A tryptophan on a loop marks one end of this site on the FMN-dependent NADH-azoreductase from Oceanobacillus halophilus, next to a strand flanked by helices. All structures and outcomes here are model predictions, untested by experiment.

Target: MDRELLDAWNSLNKGGRFHSLTNSQQHKVTLFDSFTESFLDKDKIIVANPLWNLSIPTYLKAWFDAITVAGKTFKYTETGSVGLLKGKKALHIQANGGIYNGSDPASQYVKTMFDFLGITDFEQLFVEGMDHHPEKADEIVSTAIQKATNLAKTF

Starting minibinder, 67 residues: QKPYEPVNTLEIVAPKDKKGRKRPRLIFEERKKPGEKPDPLLVIATLAGDDDEDKKLFDKLIKKVLQ

Structure prediction before any mutation:
Amino acid sequence: MDRELLDAWNSLNKGGRFHSLTNSQQHKVTLFDSFTESFLDKDKIIVANPLWNLSIPTYLKAWFDAITVAGKTFKYTETGSVGLLKGKKALHIQANGGIYNGSDPASQYVKTMFDFLGITDFEQLFVEGMDHHPEKADEIVSTAIQKATNLAKTF
Amino acid sequence: QKPYEPVNTLEIVAPKDKKGRKRPRLIFEERKKPGEKPDPLLVIATLAGDDDEDKKLFDKLIKKVLQ
């Protein structure tokens, strides 16, 4: 885990000032923010992550937190929240040793977050089972490549 | 058709700690088609550590999707 970036974000979330961060922390926050802001201009997003302790990696969670901004990516209404990111396409690629077929909390979280933001043109590609069936690793990868080739037709 | 090419890449890597512990990585990659505006596609890849096999797999799948 990158403690320096997490400590910087925690400080800022508690009302700390940007100029109180170290130079290295300021640089990392600035670069992360530049990529986060660039997301708003993208037509297509690919997120690729392993399944780690049934969840997404901490930095991917931090990215989702950073792009979830009232008035920019969603808005409040009288009946709840409405996503504002219409017209984007998203692909989620996830690899893990087990077999979950979308029942894991990580894939559900990624799907829920994109839905919340209004990105409904969304596909998931799971590469699963290598710990259960290491002898089938080539077949598992070949199936995933075939699925990716099919996705290329529409992505 | 021209393939996507990387424009900007950012990699965030956790500090290396004591022996035997992998460093998680977060990789952002902006891509464009040649001759177009630089920002039609953002790729966000995360890796559980220094495991090159996950990186190879994700790169291969992403390349297939973008062909």
């Amino acid at each position: 885990m990158d403690r320096e970036l997490l400590d910087a974000w925690n400080s800022l979330n508690k009302g700390g000032r940007f100029h109180s961060l170290t130079n290295s922390q300021q640089h990392k926050v600035t670069l992360f923010d530049s990529f986060t802001e660039s997301f708003l201009d993208k037509d297509k997003i690919i997120v690729a992550n392993p399944l780690w302790n049934l969840s997404i990696p901490t930095y991917l969670k931090a990215w989702f937190d950073a792009i979830t901004v009232a008035g920019k990516t969603f808005k409040y209404t009288e009946t709840g929240s409405v996503g504002l990111l219409k017209g984007k396409k998203a692909l989620h690629i996830q690899a893990n040793g087990g077999i979950y077929n979308g029942s894991d909390p990580a894939s559900q979280y990624v799907k829920t977050m994109f839905d919340f933001l209004g990105i409904t043109d969304f596909e998931q590609l799971f590469v699963e089972g290598m710990d259960h069936h290491p002898e089938k690793a080539d077949e598992i990868v070949s199936t995933a490549i075939q699925k990716a080739t099919n996705l290329a037709k529409t992505f | 058709q021209k393939p996507y090419e990387p424009v900007n890449t950012l990699e965030i890597v956790a500090p290396k700690d004591k022996k035997g512990r992998k460093r998680p990585r977060l990789i952002f990659e902006e891509r464009k088609k040649p001759g177009e505006k630089p920002d039609p596609l953002l790729v966000i890849a995360t890796l559980a550590g220094d495991d090159d096999e996950d990186k190879k797999l994700f790169d291969k799948l992403i390349k297939k999707v973008l062909q």

The binder began with its third strand paired to the target's K44–A48 strand, its other strands facing target F35 and Y59, and its helix lying across target I93, I145 and F155. Each step was made on the parent, meaning the best design so far, and compared with it.

Consider L10→I + L61→D. Predicted affinity fell sharply, and no reliable pose emerged. L10, on the first strand, had touched target L31 and F35, while helix residue L61 had rested against target I93, A144 and I145. A carboxylate among those nonpolar groups is the likelier culprit, though the substitutions were not separated.

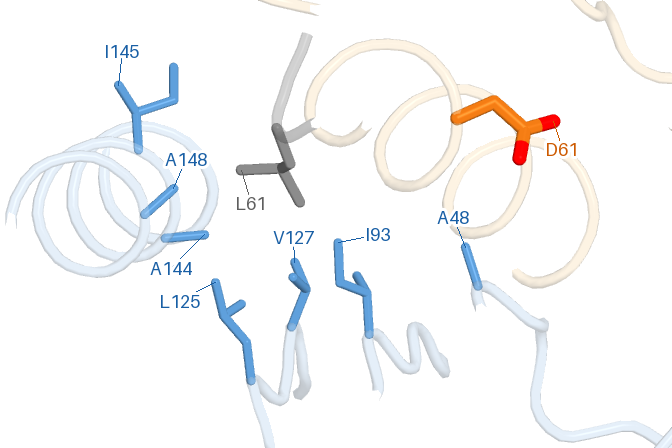
Binder L61→D overlaid on the parent's pose near target I93, A144 and I145, with the old side chain gray, the new one orange and target residues blue. In every panel, a dashed line is a polar contact in that particular model; the discussion ignores those that don't recur across predictions.

The A48→D variant was modelled as a far weaker binder, again without a dependable pose. This loop alanine had only grazed target P50 and W52. So light a contact explains little, though a charge may be hard to accommodate beside those rings.

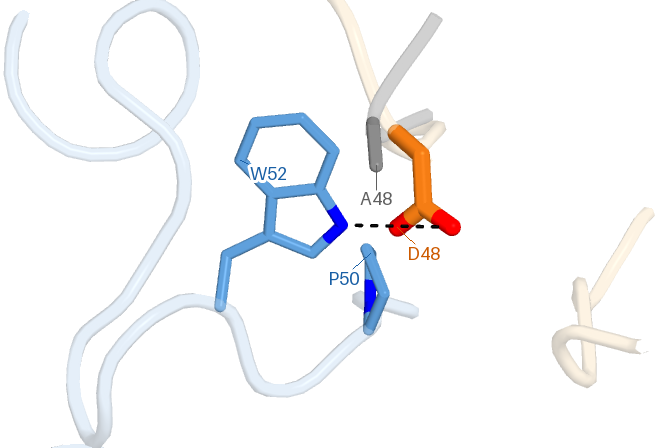
Binder A48→D beside target P50 and W52.

F28→L was predicted to strengthen binding, and the variant became the parent. On the second strand, leucine kept the contacts with target F32 and F35 but no longer reached W63. Binder N8, P15 and D39 picked up contacts, so the smaller side chain may have let the sheet settle more comfortably.

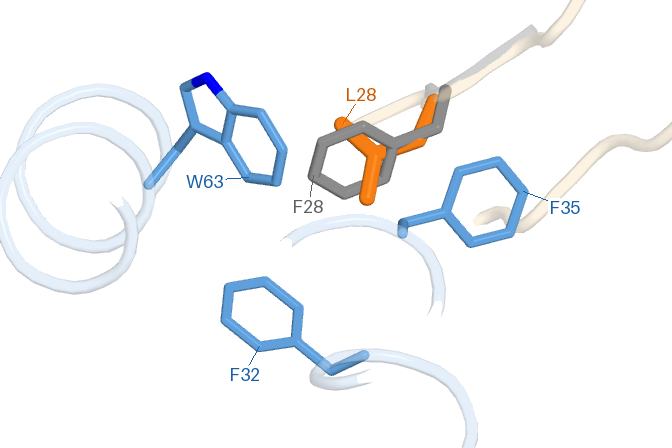
Binder F28→L with target F32, F35 and W63.

With E30→R + L66→K, computed affinity dropped steeply. Strand residue E30 had hydrogen-bonded to target S38 and formed a salt bridge with target K42, while L66, at the helix end, had covered target I46 and F155. Neither replacement held a stable contact. Reversing a paired charge and charging a hydrophobic contact could each have hurt.

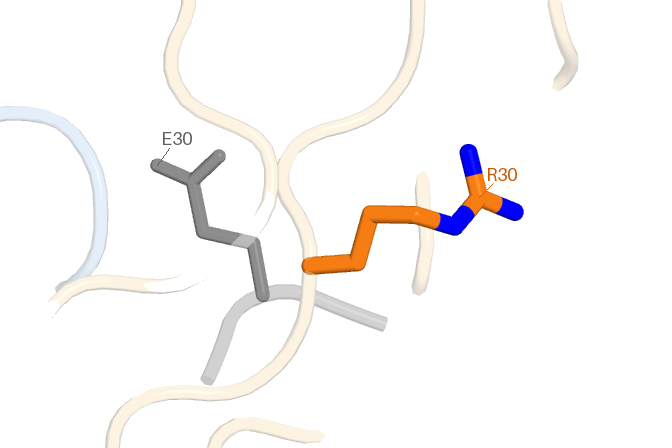
Binder E30→R, with the parent overlaid on the new pose and no target residue near enough to draw.

The L42→P variant appeared to bind far more weakly and could not be placed with confidence. L42 had nestled among target F35, F39, I45 and W63, its backbone hydrogen-bonded to target K44 and I46. Proline lacks an amide hydrogen and distorts strands, so it probably broke the pairing.

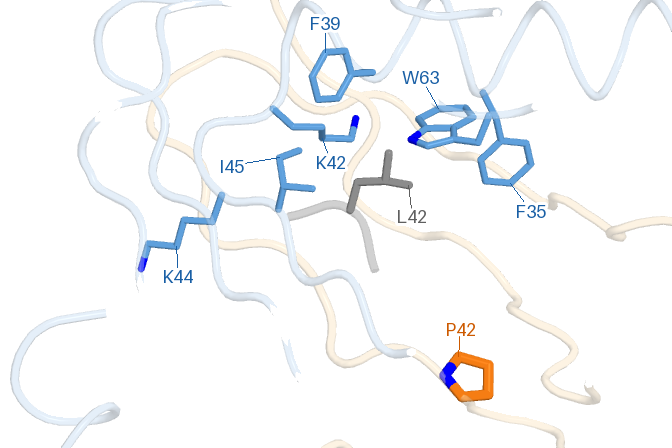
Binder L42→P overlaid on the parent's pose near target F39, K44, I45 and W63.

D39→S + L57→F left predicted binding essentially unchanged, so the parent stayed. Serine preserved the backbone hydrogen bond to target K42, which needs no particular side chain. On the helix, phenylalanine met target V127 and V141 as leucine had, suggesting room for a larger hydrophobe.

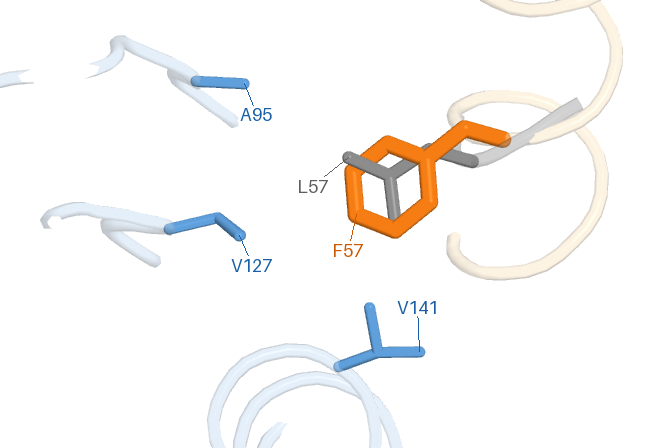
Binder L57→F with target A95, V127 and V141.

Next came V65→W + L66→F, which greatly lowered predicted affinity. Tryptophan kept valine's contacts with target L91, A148 and F155 and added I46, L151 and A152. However, F66 came away from the target, and binder E30 lost its hydrogen bond to target S38. The combined bulk probably displaced the binder.

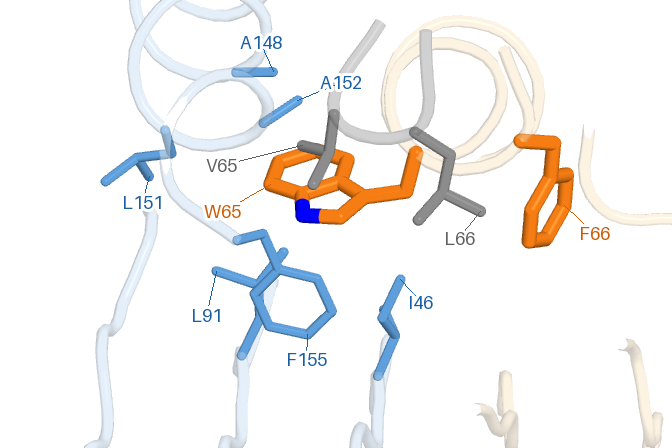
Binder V65→W + L66→F near target I46, L91, A148 and F155.

The T46→W variant was modelled as a weaker binder. At the end of the third strand, tryptophan kept the backbone bond to target A48 and the contact with P57, trading target L60 for P50, W52 and Y59. Backbone bonds from binder D39 and P40 were lost, as though the ring had pried the strand's other end loose.

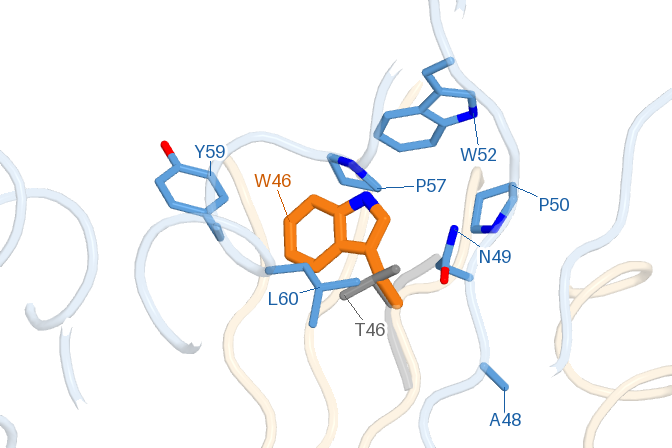
Binder T46→W among target P50, W52, P57 and Y59.

E53→P made no appreciable difference to predicted binding and was set aside. Neither residue at this helix position had a lasting contact with the target, which fits the indifference.

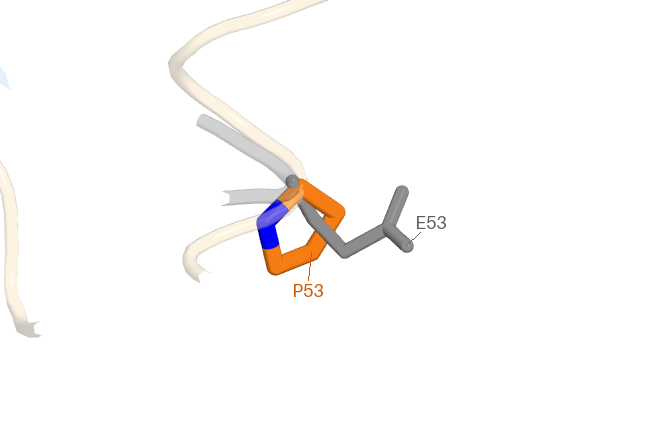
Binder E53→P, with no target residue near enough to draw.

For L57→E, computed affinity fell heavily and no credible pose remained. Leucine and phenylalanine had both suited target V127 and V141. Glutamate would presumably shed water there without gaining a charged partner.

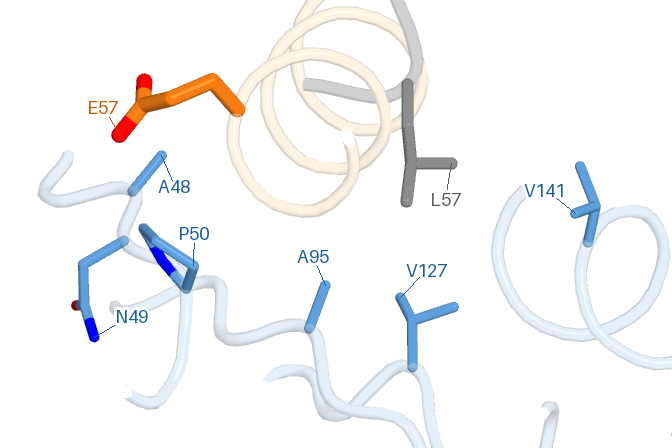
Binder L57→E overlaid on the parent's pose near target A95, V127 and V141.

The L28→I + D39→S variant looked about equal to the parent in the model. Isoleucine still touched target F32 and F35, and serine again kept the backbone bond to target K42. The exact branching at position 28 seemed unimportant.

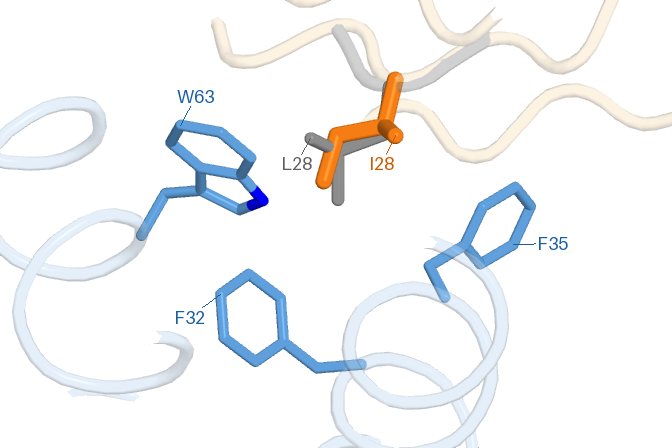
Binder L28→I with target F32, F35 and W63.

L61→R was predicted to weaken binding severely, leaving no reliable pose. This time position 61 changed alone. Together with the earlier aspartate variant, it suggests that the patch around target I93, A144 and I145 rejects either charge.

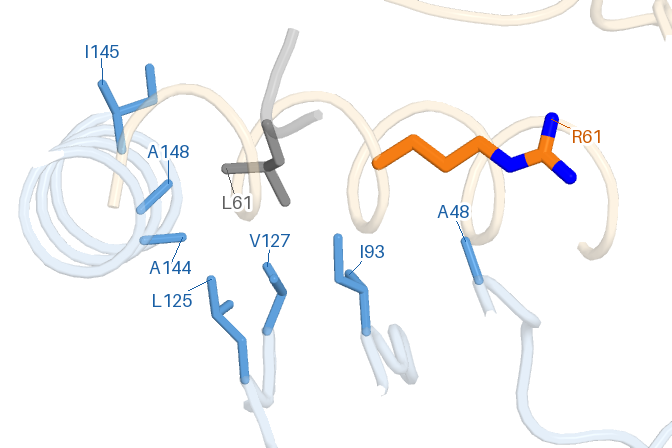
Binder L61→R overlaid on the parent's pose near target I93, A144 and I145.

Take E53→P + K60→E. Predicted affinity rose, and both were carried forward. P53 still made no steady contact, and E60 only brushed target V141 and I145, whereas lysine had leaned on I145. Binder T46 gained a contact with target W52. Since E53→P alone had been neutral, K60→E or the combination probably mattered, but the contacts do not show why.

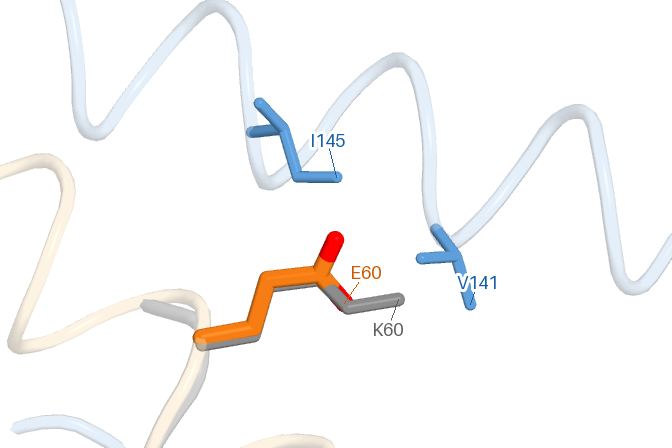
Binder K60→E beside target V141 and I145.

The V43→D + E60→K variant was modelled as a much weaker binder. Lysine returned to target I145. Valine had lightly touched target I46, whereas aspartate bonded to that residue's backbone and met target K42, while binder P40 and L41 lost strand contacts. The reversion presumably undid the previous gain, but the size of the loss hints that aspartate, a poor strand former, also disturbed the pairing.

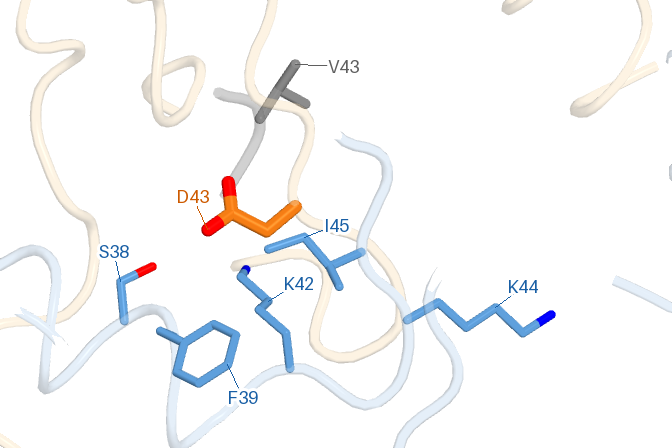
Binder V43→D near target F39, K42 and K44, with the parent overlaid on the new pose.

P40→V strengthened predicted binding and gave a new parent. Valine lay against target K44, and binder D39 took over proline's backbone bonds to target D43 and K44. The third strand had slipped by one residue, so L41 now played L42's former role, V43 that of I44, and A45 that of T46. Replacing proline with a good strand former may have allowed this register.

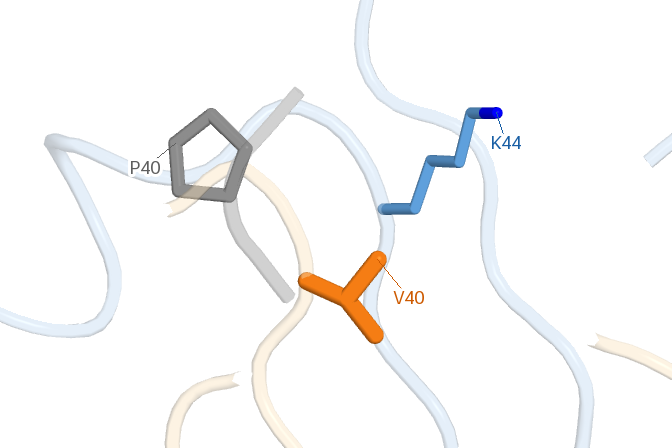
Binder P40→V beside target K44, with the parent overlaid on the new pose.

With L28→S, computed affinity was neither raised nor lowered, and leucine stayed. In this parent L28 touched target F35 and W63, and serine kept only F35. Binder I12 and L26 gained contacts nearby, perhaps compensating. Position 28 apparently did not need bulk.

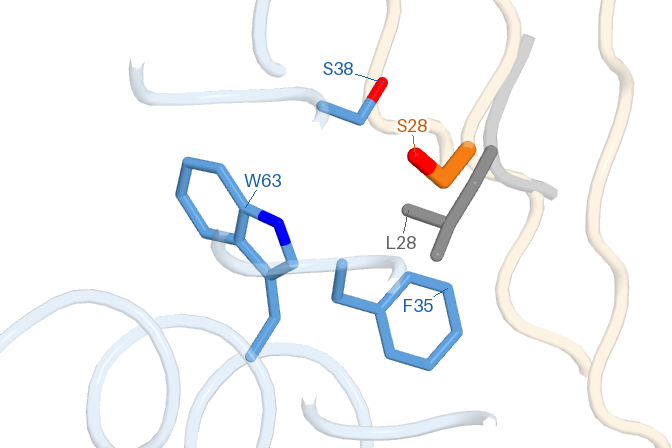
Binder L28→S with target F35, S38 and W63.

The L41→F variant seemed no different as a binder in the model and was not kept. Phenylalanine preserved the backbone bonds to target K44 and I46 and the contacts with F39 and K42, exchanging I45 for F35, S38 and W63. This aromatic pocket accepted a ring without rewarding it.

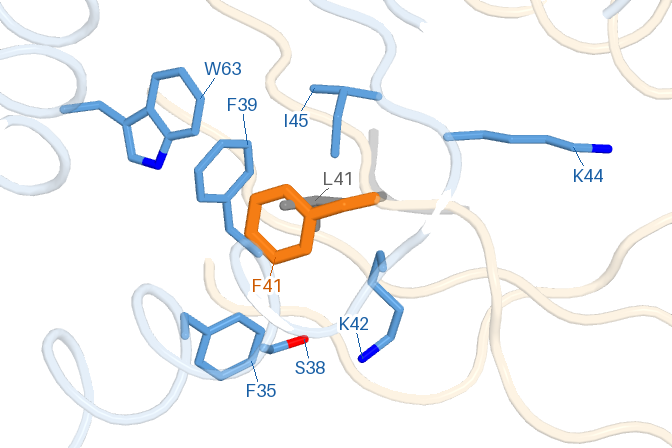
Binder L41→F among target F35, F39, I45 and W63.

L42→M left predicted binding about where it was. Since the register shift, position 42 had touched only target I46, and the similarly nonpolar methionine did the same.

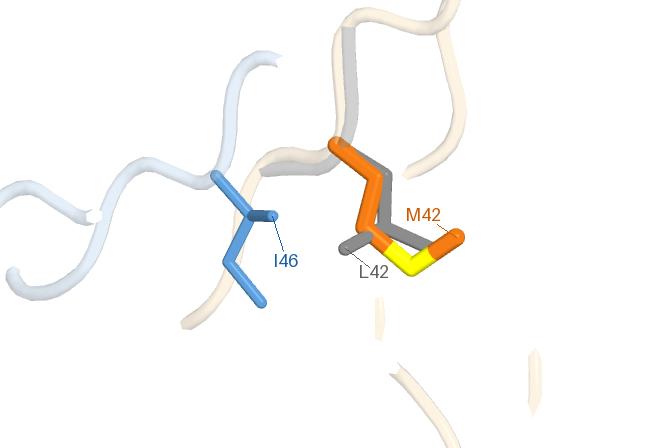
Binder L42→M against target I46.

The best design overall carried F28→L + P40→V + E53→P + K60→E. It had a confidently modelled interface and was predicted to bind far better than the start.

Final sequence: QKPYEPVNTLEIVAPKDKKGRKRPRLILEERKKPGEKPDVLLVIATLAGDDDPDKKLFDELIKKVLQ

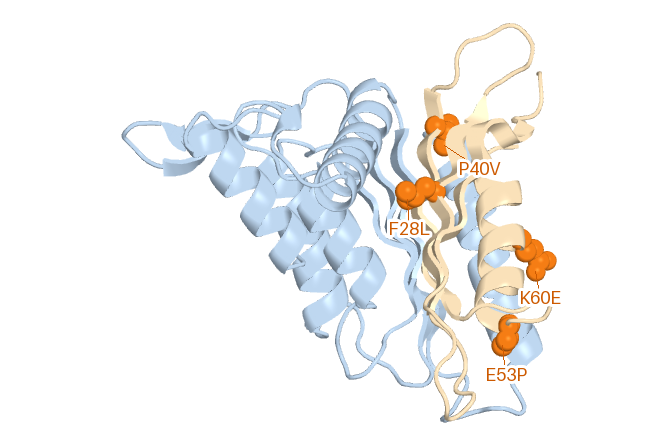
The final complex, with the target pale blue, the binder pale orange and side chains that differ from the start as orange spheres.

The predictions favor, above all, a regular binder strand hydrogen-bonded along target D43–A48. In the final register, binder positions 39, 41, 43 and 45 supply those bonds, with valine preferred to proline at 40. Leucine or phenylalanine suits position 41 beside target F39, and V43 covers target V47 and W63.

On the helix, they favor hydrophobes: leucine or phenylalanine at 57 against target V127 and V141, leucine at 61 against I93, A144 and I145, and the modest V65 and L66 over F155. Binder F58, never varied, sits against target P50, I93 and A95. At the margins, the preferred design has glutamate at 60, a side chain smaller than phenylalanine at 28, and E30 paired with target S38 and K42.

The models argue against charges at binder positions 48, 57 and 61, proline or a new aspartate in the middle of the pairing strand, tryptophan at 46, and enlarging 65 and 66 together, even when the extra bulk adds contacts.